# Fitting a minibinder to the helical face of a hydrolase

A single tryptophan stands out at this site, one helical turn from a histidine and close to a stretch of small side chains. The target is L-2-amino-thiazoline-4-carboxylic acid hydrolase from Bacillota, and its partner is an 86-residue minibinder. All structures and outcomes here come from computation, not from experiment.

Target sequence: MTKINNNPTITNDEKVLAVRGAIEHRATWMSLMIDEAEKAGQDWESMARKAIKRCGCFHGNGISEKLKDKSDIKEFTELFLSDLVKKLFEMDIVELTEDKLAVEFHYCPLVSAWQKQGESDEKMEILCDIAMDGDRGIGESSDHFEFELGKTIAQGNSVCEVFFHKKK

Starting binder: NNERAYDLLKALLTAVSDDDEEVQDYLDVFEEVMEKMDDFGSDDDLMDFIVDKALEVHKKNGFKNKYALYAFLDFVLQYVRFLRNQ

The predicted pose of the binder on its target:
């Protein structure tokens, strides 16, 4: 039994389940491609982090283009966290001020996919941190916001903590 | 472009489905999404539309091929996010 607890409470919403299935499929491909790159002796971690961060930069630039006020964290939050995404990860917005967004994720479909594959707790922590390079890319693409990662489910905690801070 | 995305989606669906009608049904949804995506004011409404249409195909086929549904959703939701973030 792993030290990672990752149990959803939304279990009967057909749309949520379908999209979680798609996310789990992508997470499975991520881990398998990383595994094959590792077997081939490639610098798999650097490659994966660079690719996922670049993807995050695309998304962050897209959010910035839609913002009416580039520094408005409340508008950023509406674009960053759709209603569907909040259900997928069972997110709670625990703080939203003019200077800070704090979100708790109570479930992670990526971790669920890796658990089904039988990945070790150590590997899942690494895979989760690599996946967070997407959010790091969102932060790096912004002149106005910084991303901060707190504790994570993959580290054995009950939630993932995600923060965005308005730059001064 | 949308034509290259269509060809890629077809290849992905063909990899997980032997049912030509199922593959074409999903491709028809993709074309409908491309025609209508600018009609939606919010990303939530657009994503809801995409998931509804994909589930219609899945239900029509008796829920037999979840991997075609997953491949379609993963590809199309990401492609739409890419297009609207450009």
């Amino acid at each position: 039994m792993t030290k990672i607890n990752n149990n959803p409470t939304i279990t009967n919403d057909e749309k949520v389940l379908a999209v979680r299935g798609a996310i789990e499929h992508r997470a499975t491909w991520m881990s398998l491609m990383i595994d094959e790159a590792e077997k081939a002796g490639q610098d798999w971690e650097s490659m994966a982090r660079k690719a996922i961060k670049r993807c995050g930069c695309f998304h962050g630039n897209g959010i910035s283009e839609k913002l009416k006020d580039k520094s408005d964290i409340k508008e950023f939050t509406e674009l960053f966290l759709s209603d569907l995404v909040k259900k997928l990860f069972e997110m709670d917005i625990v703080e939203l001020t003019e200077d800070k967004l704090a979100v708790e994720f109570h479930y992670c479909p990526l971790v669920s996919a890796w658990q089904k594959q039988g990945e070790s707790d150590e590997k899942m922590e690494i895979l989760c941190d690599i996946a967070m390079d997407g959010d790091r890319g969102i932060g790096e693409s912004s002149d106005h916001f910084e991303f901060e990662l707190g504790k994570t489910i993959a580290q054995g905690n009950s939630v993932c903590e995600v923060f965005f801070h308005k730059k001064k | 472009n949308n034509e290259r995305a269509y060809d890629l989606l077809k290849a992905l669906l063909t990899a997980v489905s032997d049912d030509d009608e199922e593959v074409q049904d999903y491709l028809d949804v993709f074309e409908e999404v491309m025609e209508k995506m600018d009609d939606f004011g919010s990303d939530d409404d657009l994503m809801d539309f995409i998931v509804d249409k994909a589930l219609e195909v899945h239900k029509k086929n008796g829920f037999k091929n979840k991997y075609a549904l997953y491949a379609f959703l993963d590809f199309v939701l990401q492609y739409v996010r890419f297009l609207r973030n450009q």

Initially, the binder's third helix meets target Glu14, Lys15, Val19 and Ser82 through Leu84. Its fourth helix runs from target Ala18 past His25 and Arg26 to His59 and Lys66. Each design makes one or two substitutions in the binder that is the running best.

## Around target Asp83 and His25

Problem: Does the design with Asp44 to Glu and Leu55 to Lys outperform the starting binder?

Solution: No, it is predicted to underperform. Binder Asp44 originally touches target Ser82 and hydrogen-bonds to the Asp83 backbone, while binder Leu55 rests against target Glu14 and Lys15. The variant cannot be placed reliably, and neither substitution can be singled out.

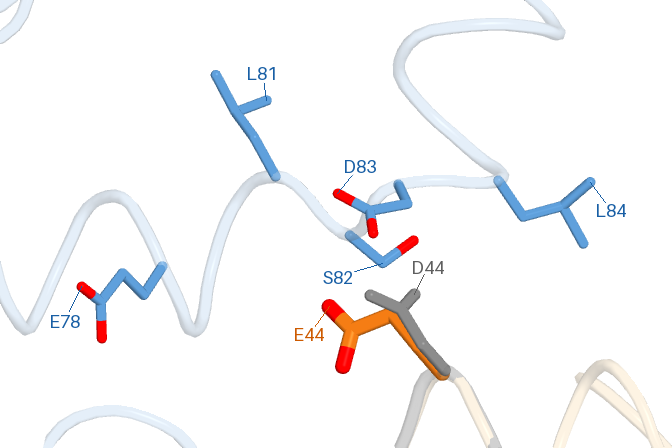
Asp44 to Glu, overlaid on the earlier pose near target Ser82, Asp83 and Leu84, with the old side chain gray, the new one orange and target residues blue. Dashes in these pictures mark polar contacts in a single prediction; a bond that most other predictions lack is treated as absent in the text.

Problem: Is Val16 to Tyr likely to strengthen binding?

Solution: Yes, the prediction favors it. Valine, on the binder's first helix, makes no lasting contact, whereas tyrosine lies against target His25 and hydrogen-bonds to it. Its longer reach and hydroxyl probably explain the gain. Binder Asn85 also picks up a hydrogen bond to target Lys66. Tyr16 carries forward.

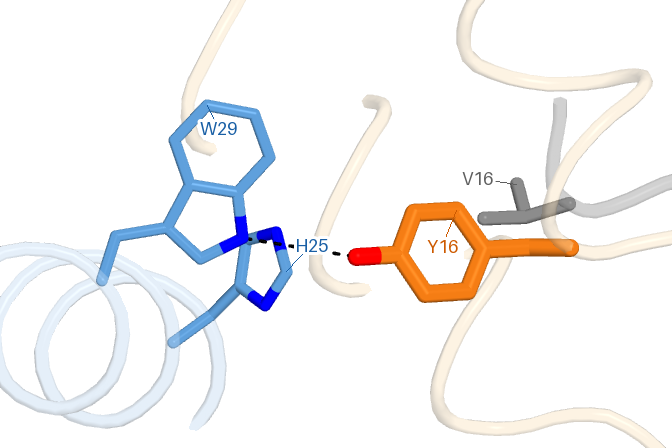
Val16 to Tyr beside target His25 and Trp29.

## Around target Ala18, Lys15 and Lys66

Problem: Could you tell me whether Leu73 to Met with Asp74 to Asn improves affinity?

Solution: No, predicted affinity drops. In the running best, Leu73 covers target Ala18, and binder Asp74 forms a salt bridge with target Arg26. The pair alters shape and charge at once, and leaves no dependable pose to inspect.

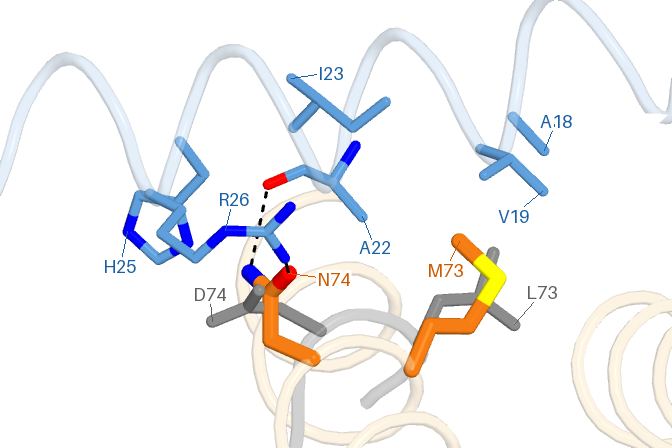
Leu73 to Met and Asp74 to Asn near target Ala18, Ala22 and Arg26.

Problem: Relative to the running best, does Asp48 to Asn make a tighter or a looser binder?

Solution: Tighter, as modelled. This third-helix position trades packing and a salt bridge with target Lys15 for a hydrogen bond to the same lysine. The contacts alone do not explain the gain, though binder Asp52 already pairs with that lysine and may make a second acid unnecessary. Asn48 joins the running best.

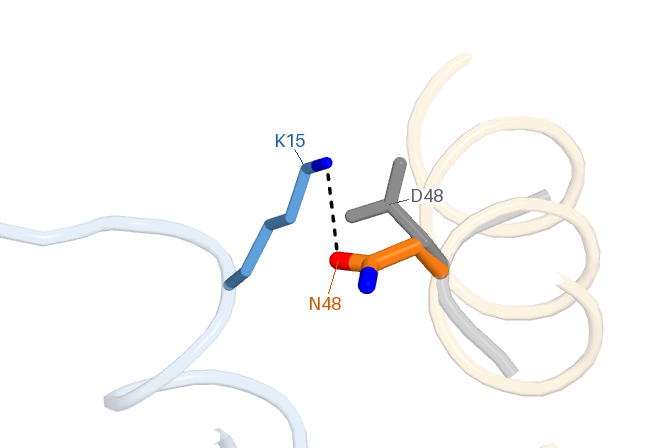
Asp48 to Asn beside target Lys15.

Problem: In which direction does Asp43 to Ser push binding?

Solution: Nowhere much; predicted binding stays put. The short, neutral serine gives up the salt bridge from binder Asp43 to target Lys66, suggesting that this charge pair adds little. The running best keeps Asp43.

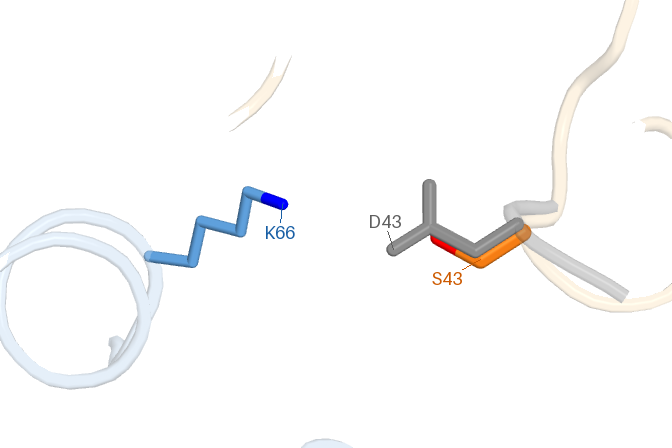
Asp43 to Ser beside target Lys66.

## Along the binder's fourth helix

Problem: With Leu73 to Trp, is binding increased, decreased or unchanged?

Solution: Greatly decreased, by prediction. Leucine sits against target Ala18, while the tryptophan design finds no convincing pose. The helices probably approach too closely over that alanine to admit an indole ring.

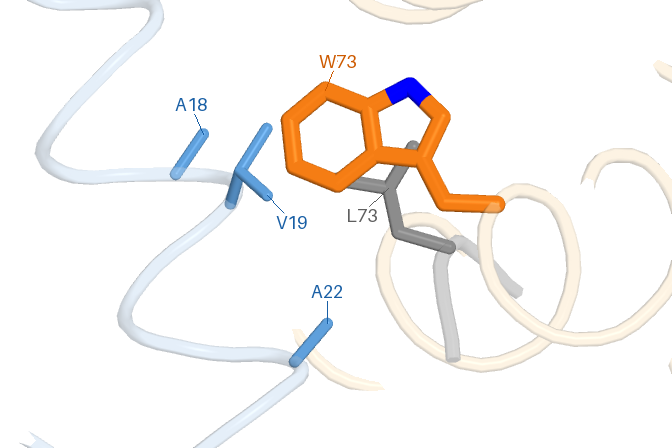
Leu73 to Trp near target Ala18, Val19 and Ala22.

Problem: Does the Asn85 to Ser design outperform the running best?

Solution: No, they are predicted to perform alike. Asparagine touches target Gly62 and hydrogen-bonds to Lys66, while serine only grazes target Phe58 and Gly62. This link to the lysine also looks dispensable, but Asn85 stays.

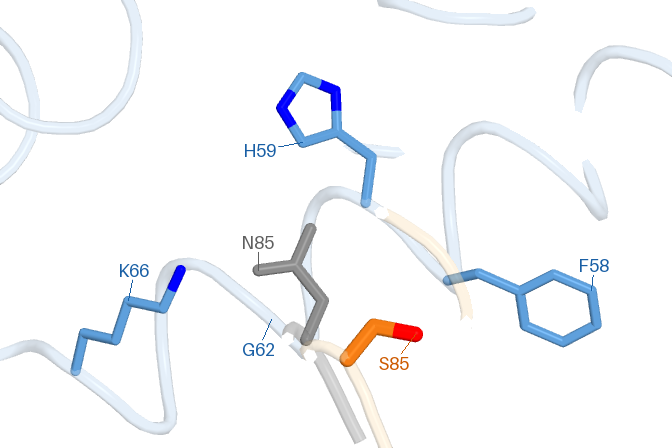
Asn85 to Ser near target Phe58, Gly62 and Lys66.

Problem: Is Leu12 to Val with Leu73 to Phe likely to strengthen binding?

Solution: No, it is expected to weaken it sharply. Binder Leu12 has no regular target partner, whereas binder Leu73 meets target Ala18. Crowding by the ring is plausible, but the new pose is uncertain and this design does not separate the two substitutions.

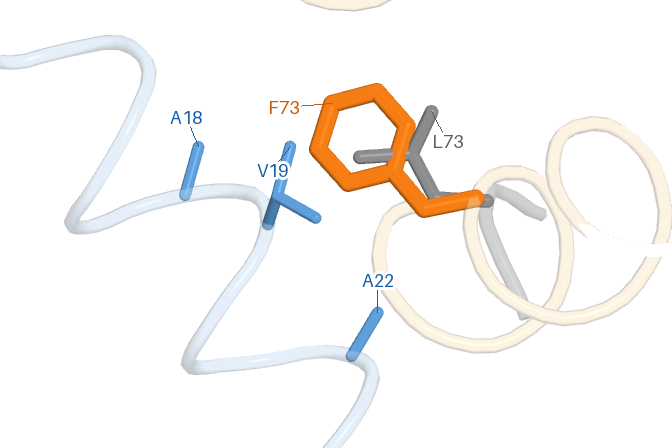
Leu73 to Phe near target Ala18, Val19 and Ala22.

Problem: Can you say whether Leu77 to Ala with Asn85 to Ser improves affinity?

Solution: No, computed affinity falls. Alanine loses the leucine's hydrophobic contact with target Val19, serine merely brushes the area around target Gly62, and hydrogen bonds to target Trp29 and His59 disappear elsewhere. Because the serine alone is about neutral, the shortened side chain at binder position 77 is the likelier cause.

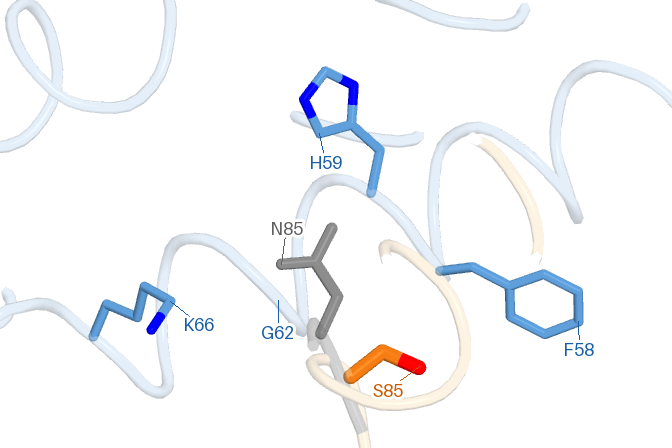
Asn85 to Ser with target Phe58, His59, Gly62 and Lys66.

Problem: Is the design with Tyr70 to His and Ala71 to Met a tighter or a looser binder than the running best?

Solution: Much tighter, in the prediction. The smaller histidine keeps the tyrosine's contact with target Gly21 but leaves Ala22, and methionine settles against target His25, which alanine hardly reaches. Binder Asp74 now touches target Ala22 and hydrogen-bonds to His25 and the Arg26 backbone.

This closer fit seems to outweigh two losses: binder Asp44's hydrogen bond to target Asp83 and binder Leu77's contact with target Val19. Both substitutions carry forward, their separate contributions unknown.

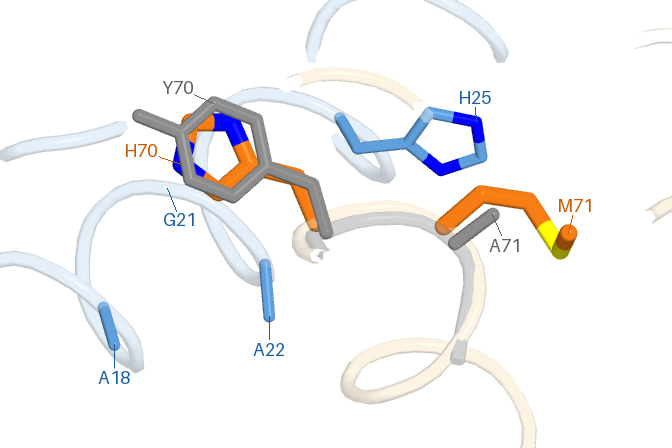
Tyr70 to His and Ala71 to Met near target Gly21, Ala22 and His25.

Problem: Which way does Leu73 to Phe, on its own, push binding?

Solution: Steeply downward, as computed. The leucine's contact with target Ala18 gives way to a complex with no trustworthy arrangement. With phenylalanine now isolated, the case grows that this spot cannot accommodate a rigid aromatic ring.

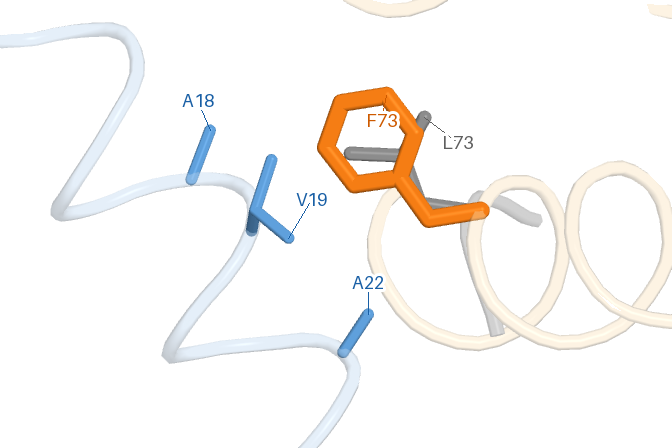
Leu73 to Phe beside target Ala18, Val19 and Ala22.

Problem: How would you classify binding after His70 to Leu and Arg81 to Asn: increased, decreased or unchanged?

Solution: Decreased, by a wide predicted margin. Binder His70 lies against target Gly21, and binder Arg81 against target His59. A flat ring may suit the glycine surface, and asparagine may lack arginine's reach, but without a reliable pose or separate designs, either could be responsible.

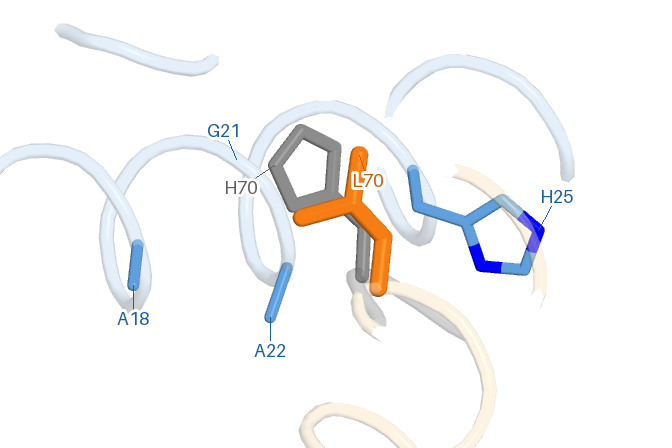
His70 to Leu near target Gly21, Ala22 and His25.

## The binder's second helix

Problem: Does the Glu31 to Asp design outperform the running best?

Solution: No, it underperforms in the model. Neither residue makes steady contact with the target, so the interface offers no explanation. Aspartate's lower preference for helices is one possibility.

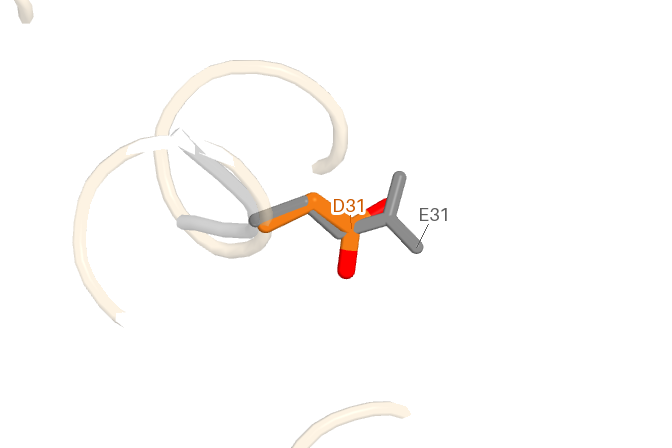
Glu31 to Asp, with no target residue close enough to draw.

## Around target Arg26

Problem: Is Asp74 to Glu with Asn85 to His likely to strengthen binding?

Solution: No, predicted binding is far weaker. Glutamate forms a salt bridge with target Arg26 but loses the aspartate's hydrogen bonds to target His25 and the Arg26 backbone. Binder position 85 touches target Gly62 either way. The longer acid may spoil the hydrogen-bond geometry, although the new histidine could contribute too.

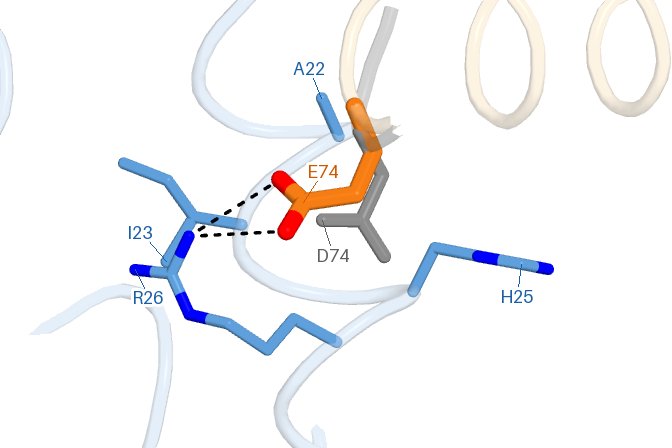
Asp74 to Glu near target Ala22, His25 and Arg26.

Problem: Would you tell me whether Lys59 to Thr with Asp74 to Asn improves affinity?

Solution: No, modelled affinity drops heavily. Threonine loses the lysine's salt bridge to target Glu14. Asparagine hydrogen-bonds to target Arg26 but lets go of His25. Binder Tyr16 also loses its bonds to target His25 and Trp29, while binder Tyr67 and His70 take up contact with that histidine. Either lost charge could lie behind the decline.

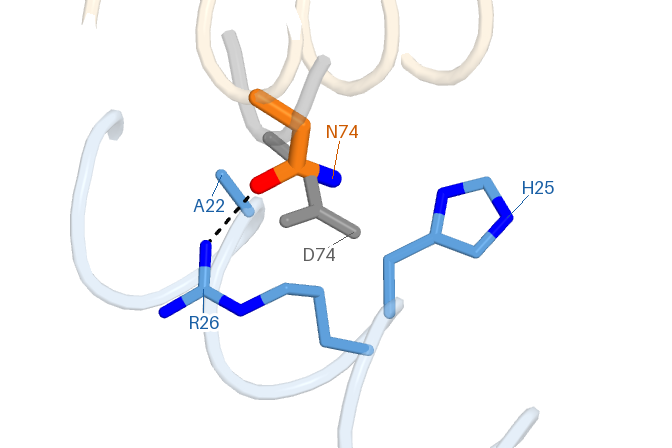
Asp74 to Asn near target Ala22, His25 and Arg26.

Problem: Compared with the running best, is the Gln78 to Ser design tighter or looser?

Solution: Looser, by prediction. Both side chains only skim target Arg26, so the contacts leave the result unexplained. Serine may support the binder's helix less well.

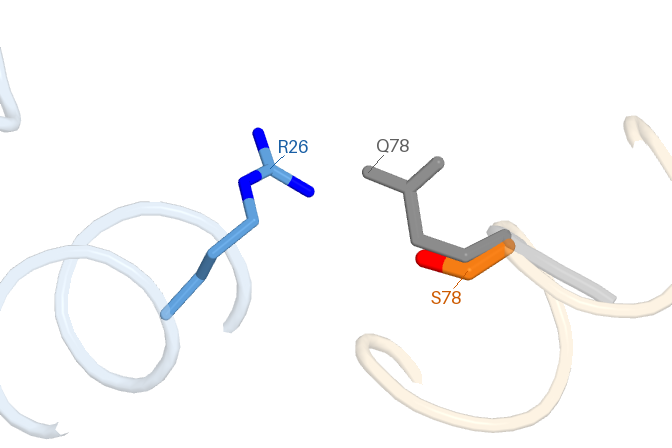
Gln78 to Ser beside target Arg26.

## The whole interface

The overall best design carries Val16 to Tyr, Asp48 to Asn, Tyr70 to His and Ala71 to Met. It is predicted to bind far better than the start, with a confidently modelled interface.

Final binder: NNERAYDLLKALLTAYSDDDEEVQDYLDVFEEVMEKMDDFGSDDDLMNFIVDKALEVHKKNGFKNKYALHMFLDFVLQYVRFLRNQ

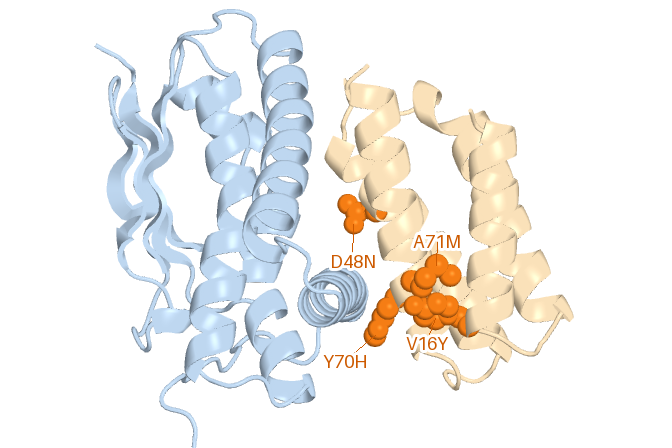
The final complex, with the target pale blue, the binder pale orange and the substituted side chains as orange spheres.

The predictions favor a binder that surrounds target His25. That means a long-reaching aromatic with a hydroxyl at binder position 16, which also bonds to target Trp29, a compact ring and a flexible hydrophobe together at binder positions 70 and 71, and a short, hydrogen-bonding acid at 74. They also favor leucine at 73, over target Ala18, and a neutral amide at 48, facing target Lys15.

Binder Met47, Val51 and Leu55 add hydrophobic packing, Asp52 and Lys59 add salt bridges, and Arg81 reaches target His59, though none is tested alone. The links to target Lys66 appear individually optional.

Above all, the predictions argue against aromatic rings at binder position 73. They also disfavor Glu31 to Asp and Gln78 to Ser, despite little or no target contact, and, on the less direct evidence of paired substitutions, trimming Leu77 or replacing Asp74.